The target was an archaeal DUF3783 domain-containing protein: MILLIGFRDDEVERIEEVLGEEVFSVGEGGLNREVSEVLSSPRDYHGYADVGGKFLIMHEIPGERVGEIVKGVKGVVGEVIPATTTPTSLRWRLSDLLEELKKEDEYFRSLRSPPNTS

The starting binder was a nanobody, numbered here sequentially rather than by an antibody scheme: EVQLVESGGGLVQTGGSLRLSCTASGSIASINVMGWYRQVPGTQYELVAGIRGDYRTIYEDSVKGRFTISRDNAKNTLYLQMNSLKPEDTGMYYCAGVRPSDGEWSWGQGTQVTVSS

Backbone model:
Amino acid sequence: MILLIGFRDDEVERIEEVLGEEVFSVGEGGLNREVSEVLSSPRDYHGYADVGGKFLIMHEIPGERVGEIVKGVKGVVGEVIPATTTPTSLRWRLSDLLEELKKEDEYFRSLRSPPNTS
Amino acid sequence: EVQLVESGGGLVQTGGSLRLSCTASGSIASINVMGWYRQVPGTQYELVAGIRGDYRTIYEDSVKGRFTISRDNAKNTLYLQMNSLKPEDTGMYYCAGVRPSDGEWSWGQGTQVTVSS
């Protein structure tokens, strides 16, 4: 299952076309829910959320397919913060997971400019 | 604080291979963003490869296709497989990581890699 957070409707439609499979756009009503709850009823949380970025959450996706999905989404929007679900992250509130993913992405991007001090 | 210790460096001929290991004194799983850096004395540190989780990687352009970063949380180890080595790959290689929850960086002491022509 593929969740998109922070995407406009036209972007979501393009992504479905590129990937050839259904994706679920999650709105503000899903942000304070557990990730597992959103995944169980993704259409109940359909909408748009301005979360300061574009997030791609992949649940139960084969590893070789993950790379294809990320590449396809980047082809439409340029930048996305991807993640796969874990047993631990499924119990997080979606908003808390998105905040953690932002921090990870910032540190990952900062790897090219390591800190001058330990 | 997690202590990182590199191993697997050495002297190797051009075209050879080495596998670097970085073992943590604590759990490596809490350091979700990690990387390998290299330095020739008198130069700046260069990111060689980085990993987020076990699925998102980045490589310096000159090593792409020759080097592979990976991690094994069960063995508490980060790896760098280096193939088709060149004299330009010579340097001190450092393992580093950051815990996203508090932004704390950890660095190893380094392992020397020397590639002879």

The site centred on a target helix bearing Glu104, Tyr107, Phe108 and Leu111, flanked by a strand at Pro82 and a loop at Pro114. All structures and binding changes were computed, not measured in the laboratory.

The first trial made R52K+R56H in CDR2. Arg52 had formed a salt bridge with target Glu104, and Arg56 one with Asp105, though it also lay near the like-charged Lys74 and Arg109. The predicted affinity roughly equalled that of the starting design, which remained the running best. Both bridges vanished, but contacts with target Pro82 and Phe108 survived, and reduced repulsion may have offset the loss.

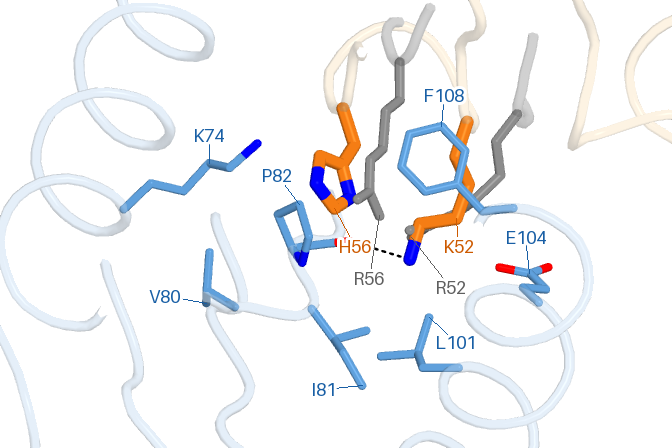
R52K+R56H near target Pro82, Glu104 and Phe108, with old side chains gray, new ones orange and target residues blue. Dashes in these pictures mark polar contacts in a single prediction; the text counts only contacts that most of the models share.

In I58Q+P100V, CDR2's Ile58 had rested on target Phe108, and CDR3's Pro100 on Glu104 and Tyr107. The variant was predicted to perform better and became the running best. Gln58 hydrogen-bonded to target Arg112 and the Phe108 backbone, while Val100 additionally reached Glu100 and Lys103. Either mutation could have supplied the gain.

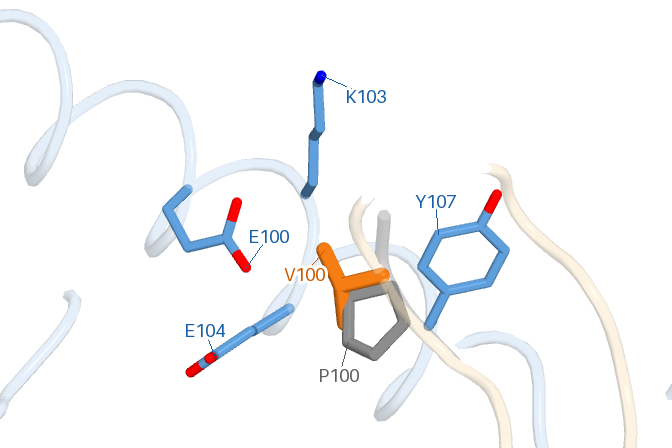
P100V beside target Glu100, Lys103, Glu104 and Tyr107.

W105L replaced a CDR3 tryptophan lying against target Leu111, Pro114 and Pro115. Its computed effect on binding was strongly negative, and it was discarded. No reliable complex emerged. Prolines pack well against aromatic rings, so hydrophobicity alone was probably insufficient here.

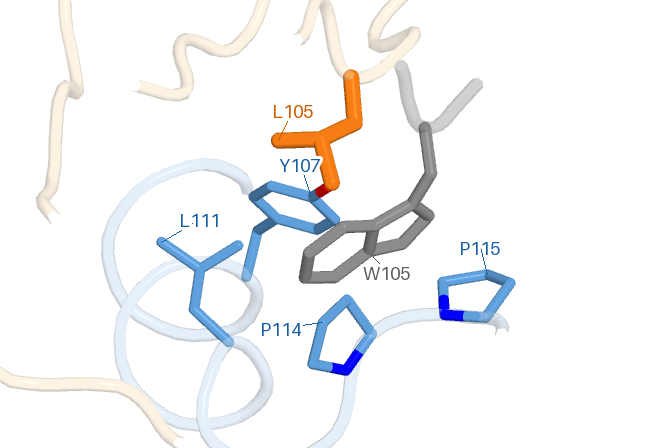
W105L with target Tyr107, Leu111, Pro114 and Pro115.

Y59F altered a CDR2 residue whose backbone hydrogen-bonded to target Arg112. The predicted affinity matched that of the running best, and Tyr59 stayed. Phe59 made the same bond, as expected for an interaction that did not involve the side chain.

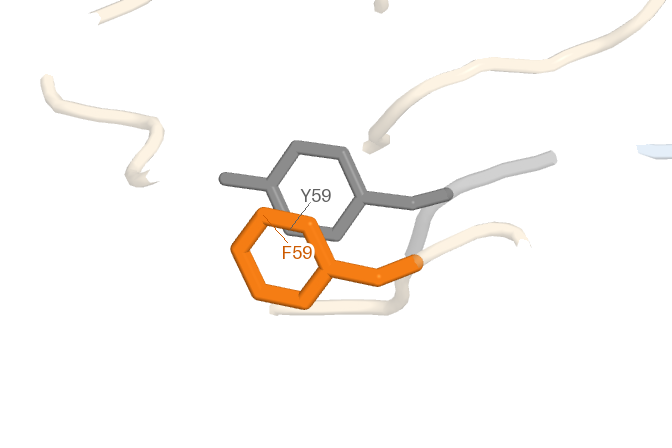
Y59F, with no target residue near enough to be drawn.

W105Y put a different ring where tryptophan met target Leu111, Pro114 and Pro115. The variant performed better in the prediction and became the running best. Tyr105 touched Leu111 and Pro114, and the backbone of binder Gly103 gained a hydrogen bond to target Tyr107, although binder Tyr55 lost one to Pro82. The smaller ring may have let CDR3 settle against the helix.

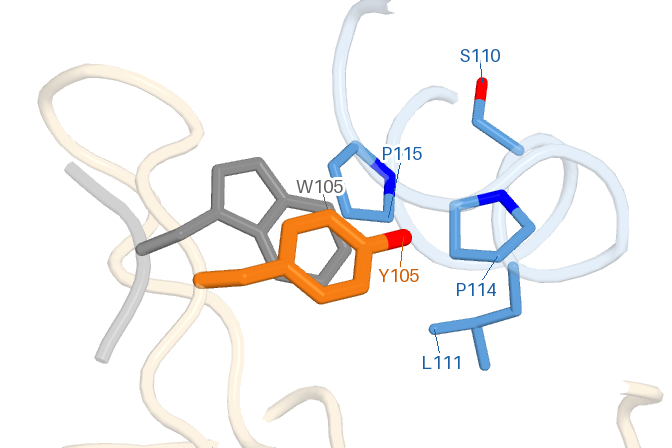
W105Y with target Ser110, Leu111, Pro114 and Pro115.

In V33F+I51M, CDR1's Val33 had nestled among target Glu104, Tyr107, Phe108 and Leu111, while CDR2's Ile51 only grazed the last two. The predicted effect was severely negative, and both mutations were dropped. The variant could not be placed with confidence. Phenylalanine plausibly overfilled the valine's space, though Met51 may also have contributed.

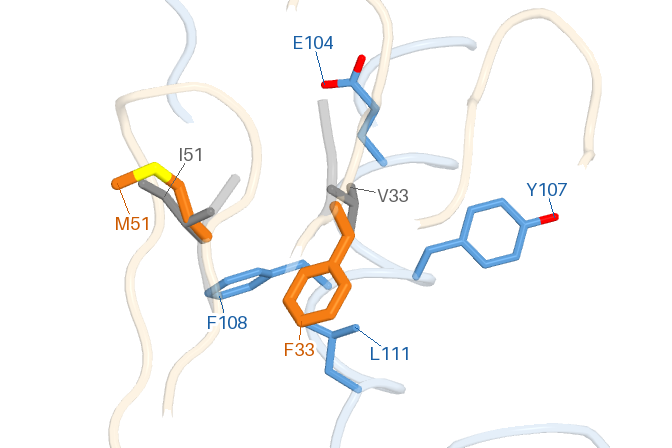
V33F+I51M, overlaid on the earlier pose, with target Glu104, Tyr107, Phe108 and Leu111.

R56Y exchanged the arginine that lay on target Pro82 and Phe108 and paired with Asp105. The predicted affinity trailed that of the running best, so Arg56 remained. Tyr56 added contacts with target Val70, Lys74 and the Val80 backbone, but the salt bridge went, as did contacts made by binder Val33, Gly103 and Tyr105. Accommodating the ring may have pulled the binder away from the central helix.

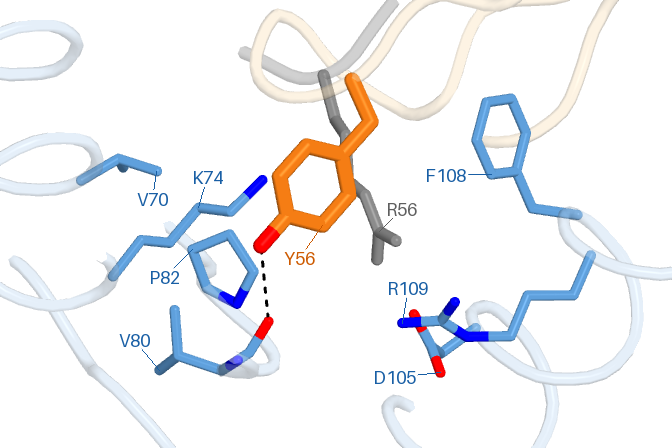
R56Y among target Val70, Lys74, Val80, Pro82, Asp105 and Phe108.

The next trial combined N32R+Y55F+Q58I. CDR1's Asn32 had hydrogen-bonded to target Glu104, CDR2's Tyr55 had covered Pro82, Ala83 and Thr84, and Gln58 had bonded to the Phe108 backbone. The variant was predicted to perform better and became the running best. Arg32 formed a salt bridge with target Glu104, Phe55 reached the nonpolar Val66, and the restored Ile58 lay against Phe108 and Arg112. Charge pairing and hydrophobic packing were both plausible causes, but their shares could not be separated.

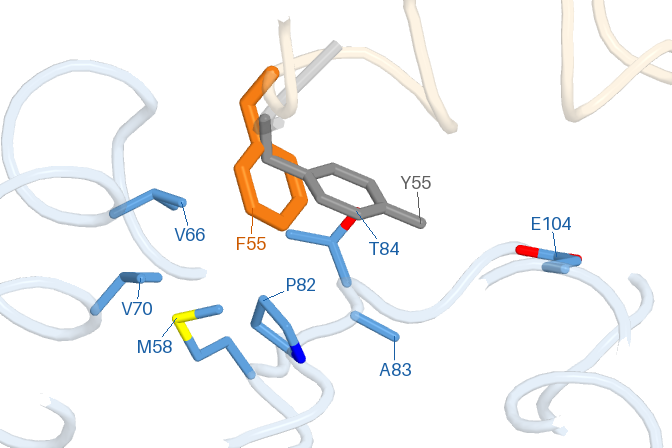
Y55F with target Val66, Pro82, Ala83 and Thr84.

I58F+D102Q changed the isoleucine resting on target Phe108 and Arg112, along with a CDR3 aspartate that brushed Tyr107. The computed effect was strongly negative, and the pair was rejected. No dependable binding geometry was found. Crowding by Phe58 seemed the likelier cause, although Asp102 might have supported the loop's shape.

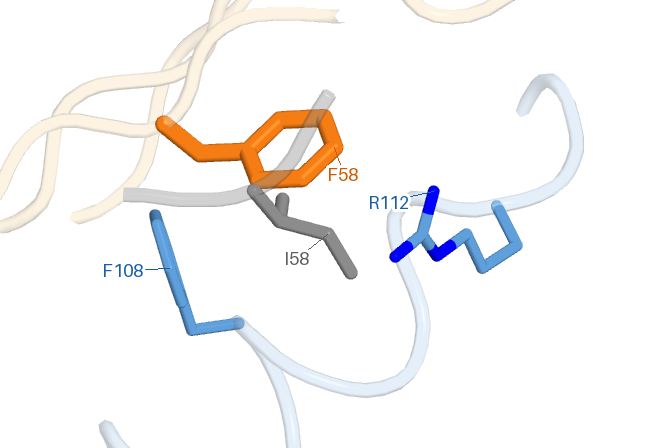
I58F beside target Phe108 and Arg112.

In R52K+I58L+V100S, Arg52 had paired with target Glu104 and bonded to the Pro82 backbone, Ile58 had touched Phe108 and Arg112, and Val100 had met Lys103, Glu104 and Tyr107. The predicted affinity fell far below that of the running best, which was retained. Lys52 switched its salt bridge to target Asp105 and lost Pro82, Leu58 lost Arg112, and Ser100 traded packing for hydrogen bonds to Glu100 and Tyr107. Since Lys52 had been tolerated alongside His56, the damage may have come from the other mutations or from cumulative losses.

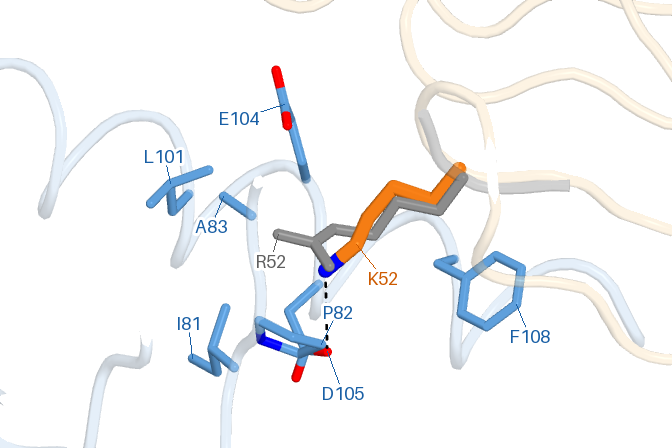
R52K with target Pro82, Glu104, Asp105 and Phe108.

V33A shortened the side chain seated against target Glu104, Phe108 and Leu111. The variant performed far worse in the prediction and was set aside. Its position on the target became uncertain, suggesting that the two deleted methyl groups had filled an important space at the centre of the interface.

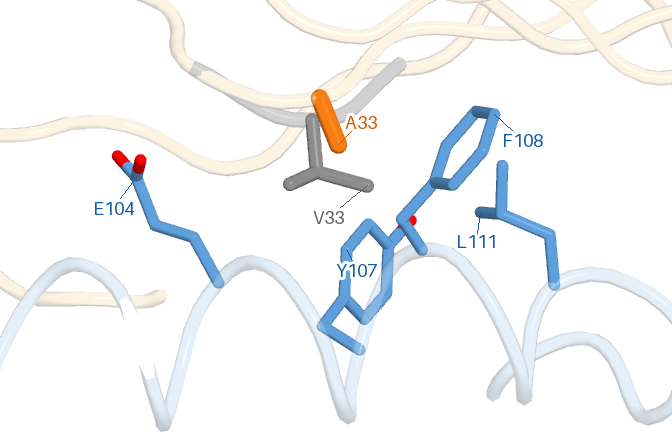
V33A facing target Glu104, Tyr107, Phe108 and Leu111.

V100P+Y105W restored two original CDR3 residues. Val100 had touched target Lys103, Glu104 and Tyr107, and Tyr105 had touched Leu111, Pro114 and Pro115. The predicted effect was negative, and neither reversion was kept. Pro100 retained the valine's partners, while Trp105 exchanged target Pro114 for Tyr107. Binder Tyr59 and Gly103 lost their backbone hydrogen bonds, perhaps reflecting a shifted fit.

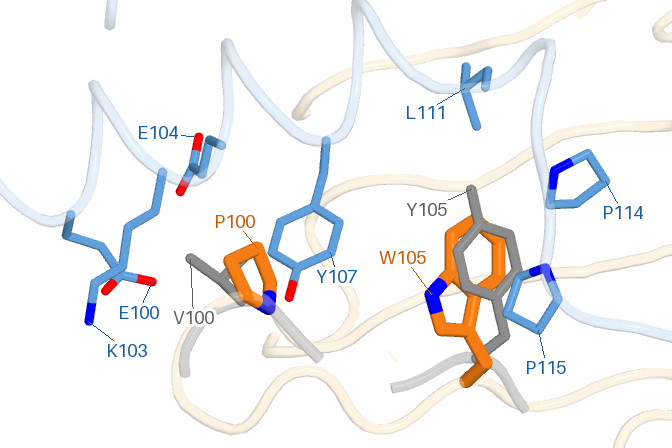
V100P+Y105W with target Lys103, Glu104, Tyr107, Leu111, Pro114 and Pro115.

Y105W was then tried alone, replacing the tyrosine against target Leu111, Pro114 and Pro115. Its computed affinity trailed that of the running best, so Tyr105 stayed. Tryptophan kept all three partners, but the bond from binder Gly103 to target Tyr107 again disappeared. This supported the idea that tyrosine's advantage lay in how it positioned the loop.

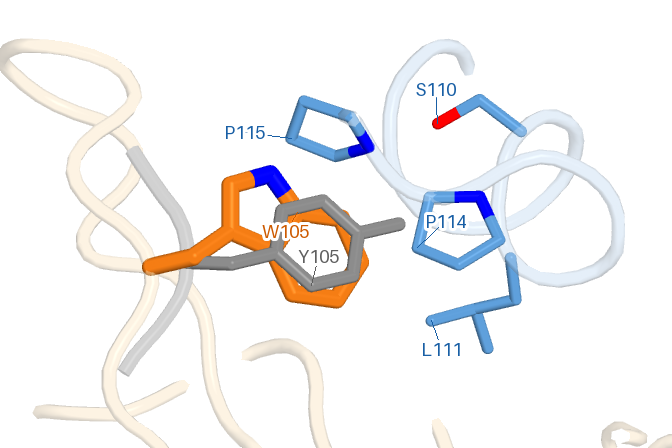
Y105W with target Ser110, Leu111, Pro114 and Pro115.

In CDR3, R99W+V100K replaced an arginine that skimmed target Tyr107 and the valine lying on Lys103, Glu104 and Tyr107. The variant was predicted to perform far worse and was discarded. Neither new residue held a consistent contact, and binder Tyr105 lost target Pro114. Two large substitutions side by side may have distorted the loop.

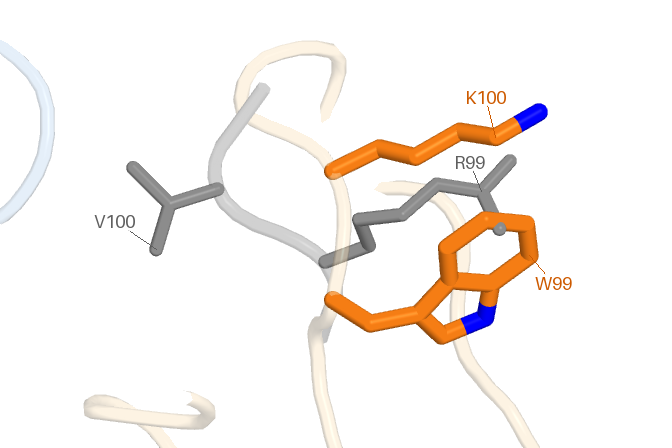
R99W+V100K, with the earlier binder overlaid on the new pose and no target residue close enough to show.

G50I+F55Y altered a CDR2 glycine at the fringe of target Phe108 and Leu111, and the phenylalanine covering Val66, Pro82 and Ala83. The computed effect was sharply negative, and the running best stood. No credible complex was obtained. Earlier designs had accommodated Tyr55, so suspicion fell on Ile50, which may have had no room beneath the helix.

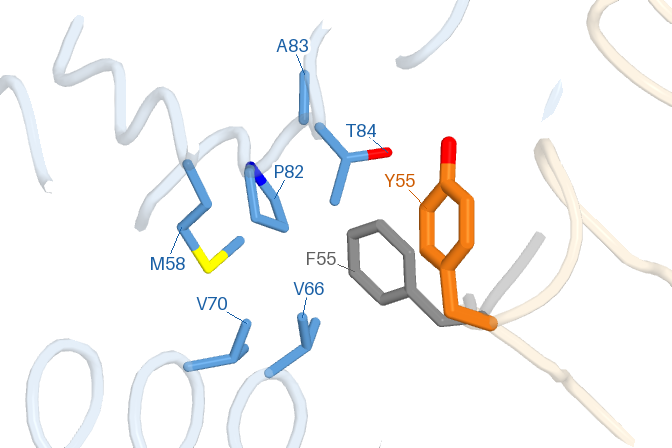
F55Y, overlaid on the earlier pose, with target Val66, Pro82, Ala83 and Thr84.

Y105T removed the ring that met target Leu111, Pro114 and Pro115. The predicted affinity lay far below that of the running best, and the mutation was dropped. Thr105 kept only Pro115 and hydrogen-bonded to the target's Asn116 backbone, while binder Gly103 lost its bond to Tyr107. Like leucine, threonine apparently could not substitute for a broad aromatic face.

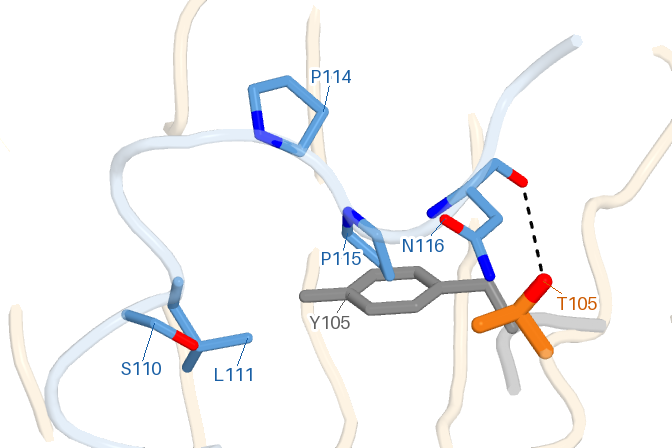
Y105T with target Leu111, Pro114, Pro115 and Asn116.

F55S put a small polar residue where phenylalanine had covered target Val66, Pro82 and Ala83. The variant performed worse in the prediction, and Phe55 was kept. Ser55 scarcely reached Pro82 and Ala83, probably leaving this nonpolar patch exposed.

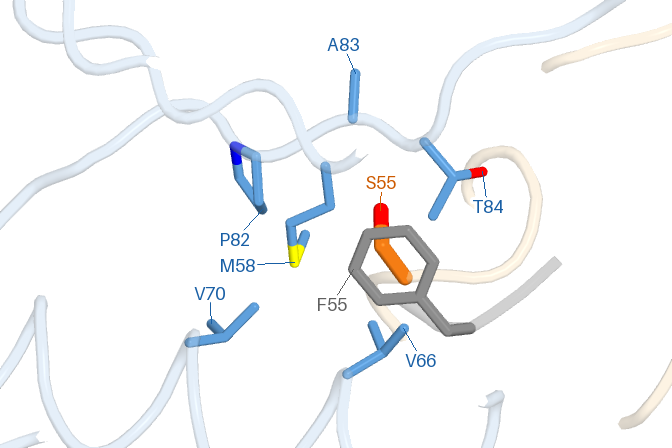
F55S with target Val66, Pro82, Ala83 and Thr84.

In G50S+R52E+V100W, Gly50 had bordered target Phe108 and Leu111, Arg52 had engaged Pro82, Glu104 and Phe108, and Val100 had touched Lys103, Glu104 and Tyr107. The predicted effect was strongly negative, and all three were rejected. The variant had no well-defined position on the target. Glu52 would be expected to repel target Glu104 and Asp105, but added bulk at the other positions could also have been responsible.

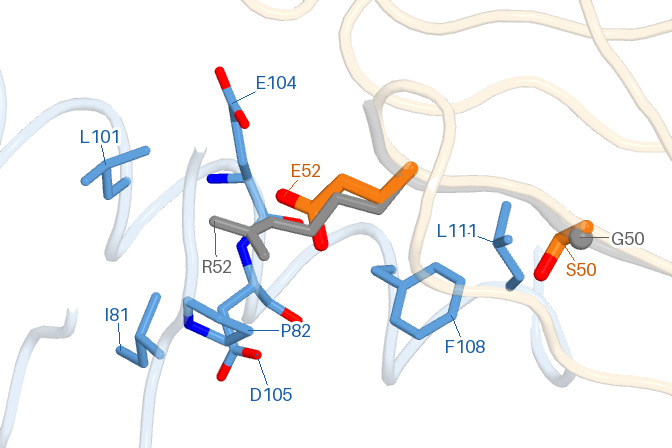
G50S+R52E, overlaid on the earlier pose, with target Pro82, Glu104, Asp105, Phe108 and Leu111.

The best design overall carried N32R+Y55F+P100V+W105Y: EVQLVESGGGLVQTGGSLRLSCTASGSIASIRVMGWYRQVPGTQYELVAGIRGDFRTIYEDSVKGRFTISRDNAKNTLYLQMNSLKPEDTGMYYCAGVRVSDGEYSWGQGTQVTVSS

It was predicted to bind far better than the starting design, although its modelled interface was only moderately certain.

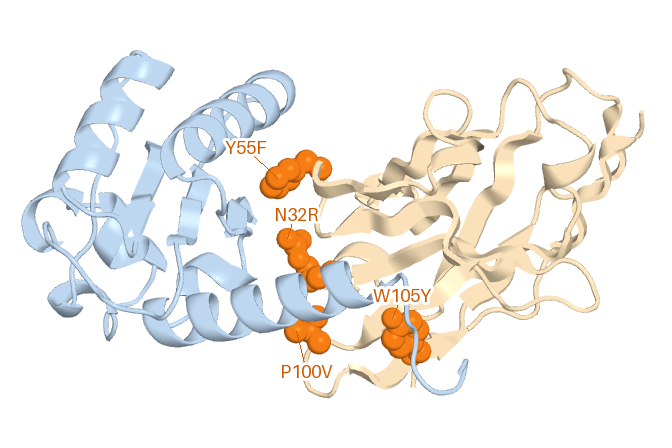
The final complex, with the target pale blue, the binder pale orange and side chains that differ from the start as orange spheres.

The predictions favored a close nonpolar fit along the target helix, with binder Val33 against Phe108 and Leu111, Ile58 against Phe108, and Val100 beside Tyr107. They favored rings at either end: tyrosine at binder position 105 over target Leu111, Pro114 and Pro115, and phenylalanine at 55 over Val66, Pro82 and Ala83. In the best design, binder Arg32 and Arg52 paired with target Glu104, and Arg56 lay on Pro82 and Phe108. Framework residues Tyr37, Leu47 and Trp107, never varied, held the target's Leu111 to Pro114 stretch.

Single mutations argued against alanine at binder position 33, serine at 55, tyrosine at 56, and a nonaromatic residue at 105, where even tryptophan trailed tyrosine. Combined mutations suggested, less firmly, avoiding any side chain at 50, bulky residues at 33, 58 and 100, and negative charge at 52.